Reshaping a nanobody against a bacterial tyrosine kinase

The target was a non-specific protein-tyrosine kinase, or one domain of it, from an unclassified Candidatus Omnitrophota: MVIQKIGDSKVDPRIVTYFDPKALISEQYKILRTNVLSANAKRPLKTLVITSSLHSEGKTITALNLAMAIAQSTQKPKVLLIDADMRRGRVARYLGVEQKTGLTEILTEKADPSQTLFHIDIENLTFLSSGAVAENPAELLASDGMQRLLADMKTQFDHVIIDTPPIISVTDSGIIGALADGVLLVIQAGRTQRGIVQRATELLEQAHCKTIGHVLTNIEYHLPEYIYRYL

The starting binder was a nanobody: QVKLQQSGGGLVQPGGSLRLSCAASESVASARSVGWYRQAPGNQRELVATIYFAGNTNYADSVKGRFTISRDNAKNTVYLQMNNLEPGDTAVYYCNLEKWKGYGSYYSYWGQGTQVTVSS

The two are predicted to dock like this:
Amino acid sequence: MVIQKIGDSKVDPRIVTYFDPKALISEQYKILRTNVLSANAKRPLKTLVITSSLHSEGKTITALNLAMAIAQSTQKPKVLLIDADMRRGRVARYLGVEQKTGLTEILTEKADPSQTLFHIDIENLTFLSSGAVAENPAELLASDGMQRLLADMKTQFDHVIIDTPPIISVTDSGIIGALADGVLLVIQAGRTQRGIVQRATELLEQAHCKTIGHVLTNIEYHLPEYIYRYL
Amino acid sequence: QVKLQQSGGGLVQPGGSLRLSCAASESVASARSVGWYRQAPGNQRELVATIYFAGNTNYADSVKGRFTISRDNAKNTVYLQMNNLEPGDTAVYYCNLEKWKGYGSYYSYWGQGTQVTVSS
């Protein structure tokens, strides 16, 4: 387990739930937490895939803030955030950490979770970075290795949040979404055209994903002002 | 190979307490899981308690509230605190450590076993 440095934070300011859990922006992520966790009528949702229609719609920021909000629940559940964008993964960067090994190395059998999982100064929130850029991300995500990794993580964590690439660009999120309990589609309101959102929804359905909802991110004041100032 | 050296156990009256220890030859902190199983004569070995890499725990229903698993990563040791013992807890207790092998599989290592007897 990698030890995080102590002192001045290098966490990206857009992770508002880390810096100010009582801010209005953070309360929006707590509302999202409640909606997402209650979407499974029989039990709390274990695995959740986060995707978007296009790049730069705020999906990774949303995934990080949601994972933080879940970890801040009074029950202190064990939460894992997996960066499954083995093409352009940014979770470690947003956390201000250098993490050279991650999901790619696990799926290519060059490392195991004891060498790759890390936390920062939040004990019940664990991260798995994307690792090195993978040559064949979709094939790795479709592998038996990925299915077994996800099954194993579900026994070790109360919630597993999986950040994935945009659904329109590549098949990665659909492959993982089919294995997950639900998929959350992040949309930049006021920019992403309705037809593109419809296409993203169709692709998720074709991949047999259970889309449990949408999250609107936007500079047009449909998002908390704090997130808007940093996007 | 991971070696697991158990200690503790013995004979105790109902309502009594025992603490089992298991020292590992490799890092407990990096293990996929460490835990305790038990086996009474004529029965299958059954899970008692597990603590996973990330710190989540799992207990058999029959021991919830009475048994507590813990680990000391600095000493590479896992413990089982057993309180309010009942005759039904009589068994050989085995320490278990699981280590990731390749993805989708893991090695499983066992301690030598420690007898716990609760006399009624």

The target site combined helical residues, including P113, S114, R148, D152 and Q156, with loop residues such as K78, E109, L117 and F157. Numbering runs sequentially along each chain and follows no antibody scheme. All structures and effects on binding were computed estimates, presumably reasonable but never measured.

The first candidate carried the binder mutations G55T in CDR2 and G104K in CDR3, where the glycines grazed target K78 and R148, respectively. The pair was predicted to destabilize the complex greatly. No reliable pose emerged to explain why, and the starting design remained the current lead.

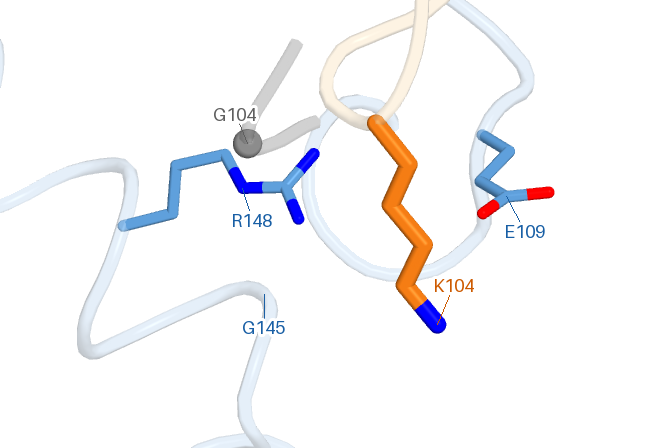
G104K near target E109, G145 and R148, with the old side chain gray, the new one orange and target residues blue. The close-ups each come from a single predicted structure, whose polar contacts are dashed; some don't hold up in repeat predictions, and the text doesn't count them.

N56S shortened a CDR2 asparagine that lay against target K78 and Q156 and hydrogen-bonded to the Q156 backbone. This candidate was expected to be a weaker binder. Serine kept the hydrogen bond but lost the packing, which suggested that asparagine's extra reach mattered.

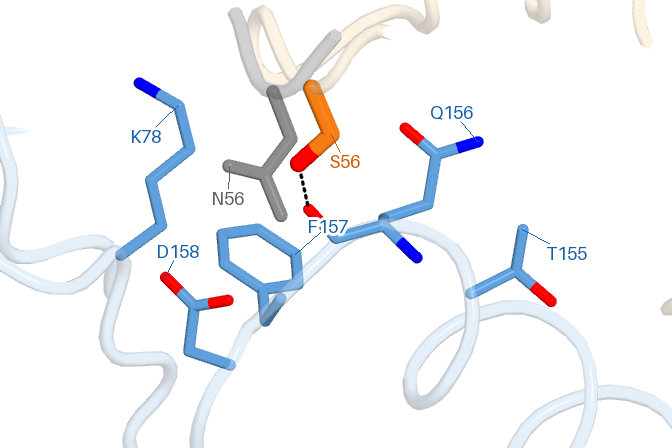
N56S beside target K78, Q156 and D158.

In CDR3, Y103D replaced a tyrosine resting on target I106 and G145. The candidate was predicted to bind more tightly and became the current lead. Aspartate touched target E109 and hydrogen-bonded through its backbone to target R148, whose positive charge probably suited an acidic neighbor.

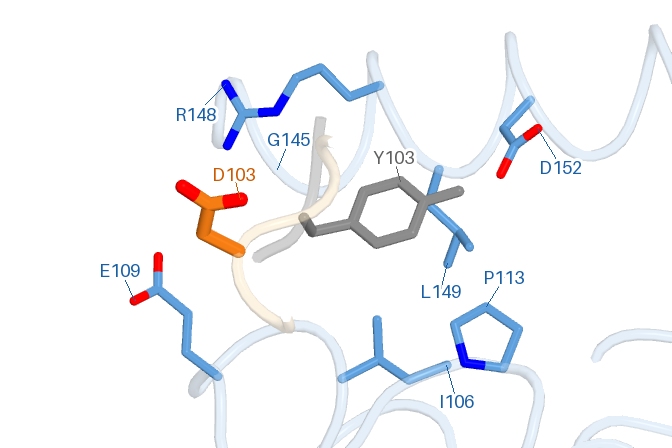
Y103D among target I106, E109, G145 and R148.

Y52I altered a CDR2 tyrosine that leaned on target T155 and Q156. Much weaker binding was predicted. Isoleucine still met Q156, but binder N56 lost its hydrogen bond and D103 left target E109. Branching close to the backbone may have distorted the loop.

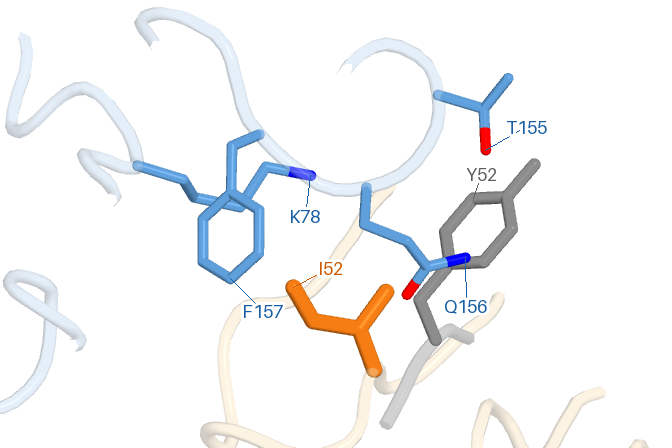
Y52I next to target T155 and Q156.

W100D exchanged the CDR3 tryptophan that covered target D112, P113 and S114 and hydrogen-bonded to D152. It was predicted to destabilize the complex severely. No dependable pose was found, but aspartate presumably gave up broad packing while bringing negative charge near two target aspartates.

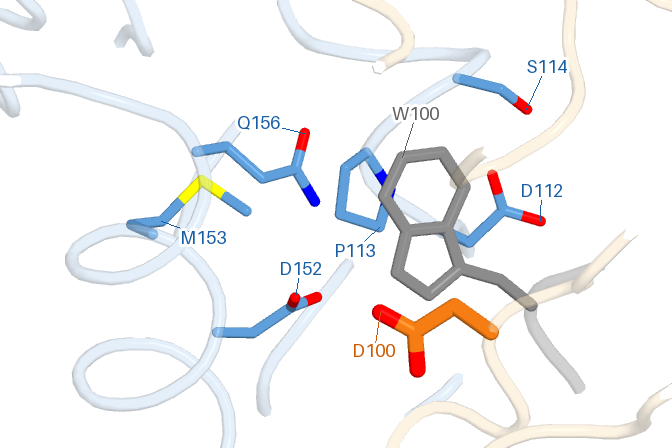
W100D laid onto the earlier pose, with target D112, P113, S114 and D152.

S105Y enlarged a CDR3 serine that only brushed target R148. The result was expected to be a far weaker binder. Tyrosine packed against R148 and hydrogen-bonded to it, while binder D103 traded target E109 for G145 and a salt bridge with R148. These apparently favorable contacts did not explain the outcome.

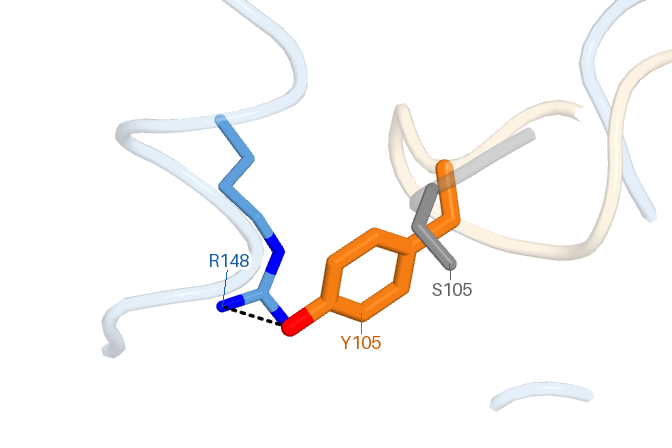
S105Y beside target R148.

S105P put proline in place of that same serine at the edge of target R148. This candidate was predicted to bind far more weakly. Its pose was uncertain, though proline's constrained backbone may have disturbed the shape of CDR3.

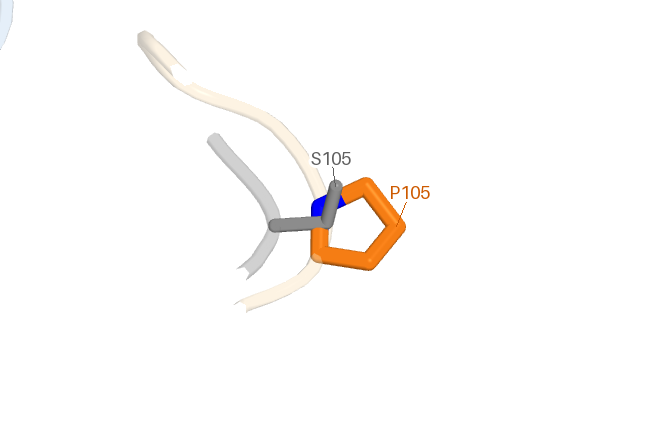
S105P laid onto the earlier pose, with no target residue close enough to draw.

W100N substituted a neutral amide for the tryptophan spanning target D112 to S114 and bonding to D152. The mutation was predicted to be strongly destabilizing, and no trustworthy pose resulted. Since neutral and acidic replacements fared alike, losing the large ring was the likelier shared cause.

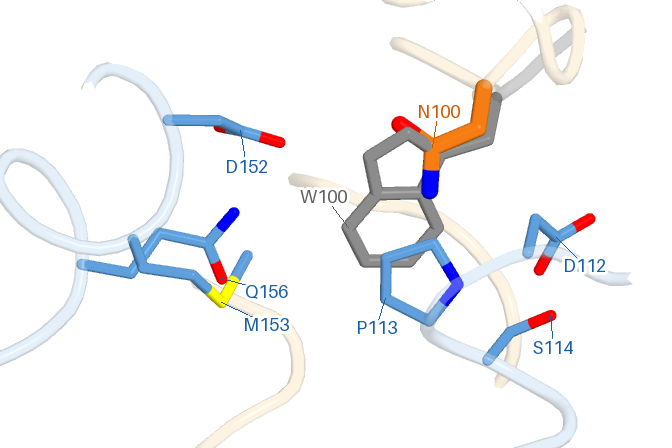
W100N laid onto the earlier pose, with target D112, P113, S114 and D152.

G55D and G104L together replaced the glycines that lightly touched target K78 and R148. The combination was predicted to bind more weakly. Binder D55 skimmed target M1 and K78, while L104 nestled against target I106, P113, G145 and L149. Perhaps one position needed glycine's flexibility more than added packing, but neither mutation was tried alone.

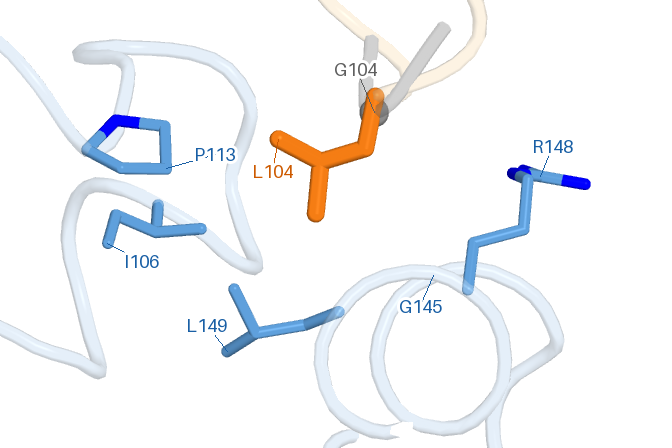
G104L among target I106, P113, G145 and L149.

A54N changed a CDR2 alanine that sat against target F157. A weaker binder was expected. Asparagine kept that contact and added hydrogen bonds with target K78 and the Q156 backbone. These may not have repaid the cost of stripping water from a polar side chain.

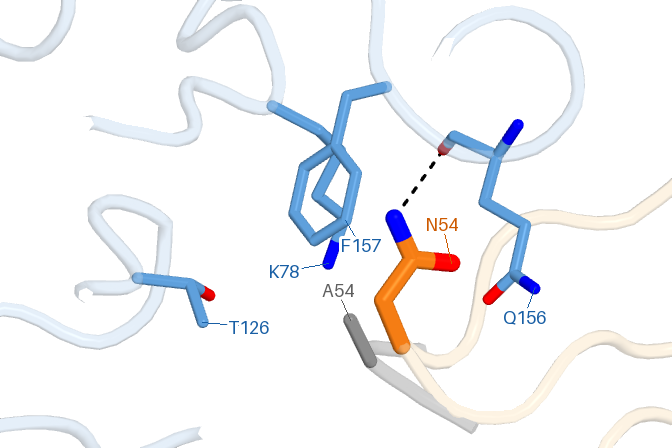
A54N near target K78, Q156 and F157.

The next candidate paired V28I, at a CDR1 position without steady target contact, with D103Y, where aspartate met target E109 and R148. It was predicted to destabilize the complex. Binder I28 stayed out of the interface, while the restored tyrosine spread over target I106, L107, E109, G145 and R148. This fitted a preference for aspartate over bulk, although V28I could have contributed.

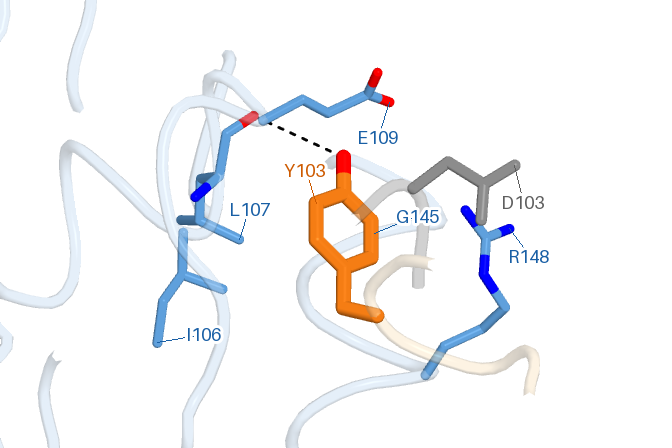
D103Y, with the old binder laid onto the new pose, near target I106, L107, E109 and R148.

Y52L revisited the tyrosine lying on target T155 and Q156. It was predicted to stabilize the complex and joined Y103D in the current lead. Leucine packed against Q156, which gained a hydrogen bond to the backbone of binder R32. Binder A54 reached target K78, and N56 switched its hydrogen bond to target D158. Leucine branches farther from the backbone than isoleucine, so shape probably mattered more than size.

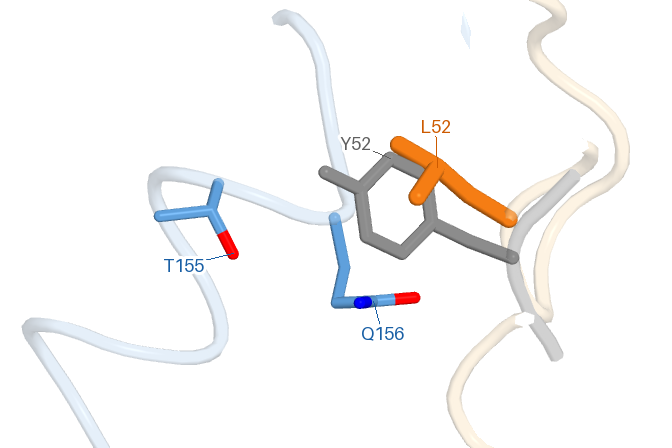
Y52L beside target T155 and Q156.

A54L and D103Q came together. In the current lead, the alanine contacted target K78 and F157, while the aspartate touched G145, formed a salt bridge with R148 and shared a backbone hydrogen bond with L149. The candidate was predicted to bind much more weakly. Leucine met target I3 and F157, glutamine met L107, E109 and G145, and the salt bridge vanished, as did the new hydrogen bonds of binder R32 and N56. Crowding, lost charge or both could have been responsible.

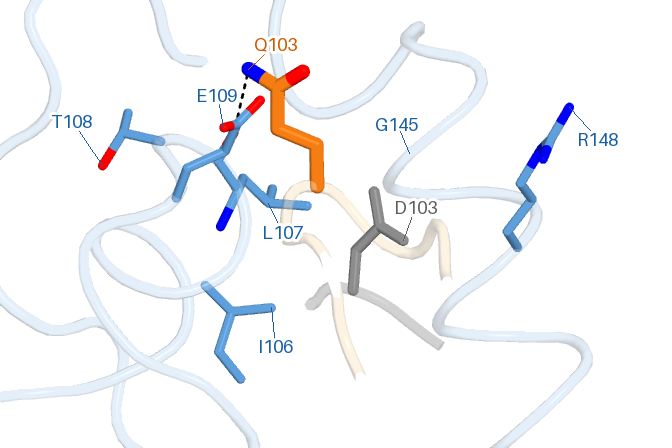
D103Q among target L107, E109, G145 and R148.

F53Y was combined with S105R. The CDR2 phenylalanine lay against target M1, S114 and L117, with its backbone bonded to Q156, whereas the serine now had no steady contact. This candidate was expected to be a stronger binder, and both mutations were kept. Tyrosine retained the backbone bond and rested on target L117 and F157. Arginine formed a salt bridge with target E109, though close to the like charge of R148. That bridge plausibly helped, but the two contributions could not be separated.

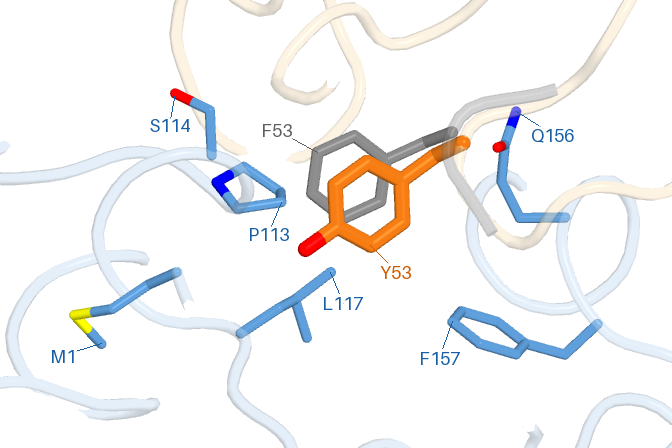
F53Y near target M1, S114, L117 and F157.

The best design overall carried Y52L, F53Y, Y103D and S105R, and was predicted to bind far more tightly than the start, with a confidently modelled interface: QVKLQQSGGGLVQPGGSLRLSCAASESVASARSVGWYRQAPGNQRELVATILYAGNTNYADSVKGRFTISRDNAKNTVYLQMNNLEPGDTAVYYCNLEKWKGDGRYYSYWGQGTQVTVSS

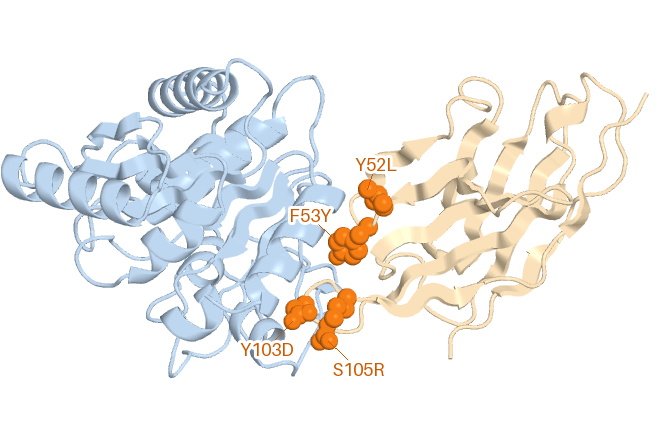
The final complex, with the target pale blue, the binder pale orange and side chains that differ from the start as orange spheres.

In CDR3, the predictions favored tryptophan at 100 over target D112 to S114, and aspartate at 103 beside target R148. In CDR2 they favored leucine at 52 against target Q156, small alanine at 54 against F157, and asparagine at 56 near K78 and D158. Tyrosine at binder 53 and arginine at 105 were supported only as a pair, and the salt bridge from binder R32 to target D152 was retained but never probed by mutation. The predictions argued against small polar residues at 100, isoleucine at 52, tyrosine or proline at 105, and replacing the glycines at 55 and 104 together. Additional contacts alone were a poor guide to predicted affinity.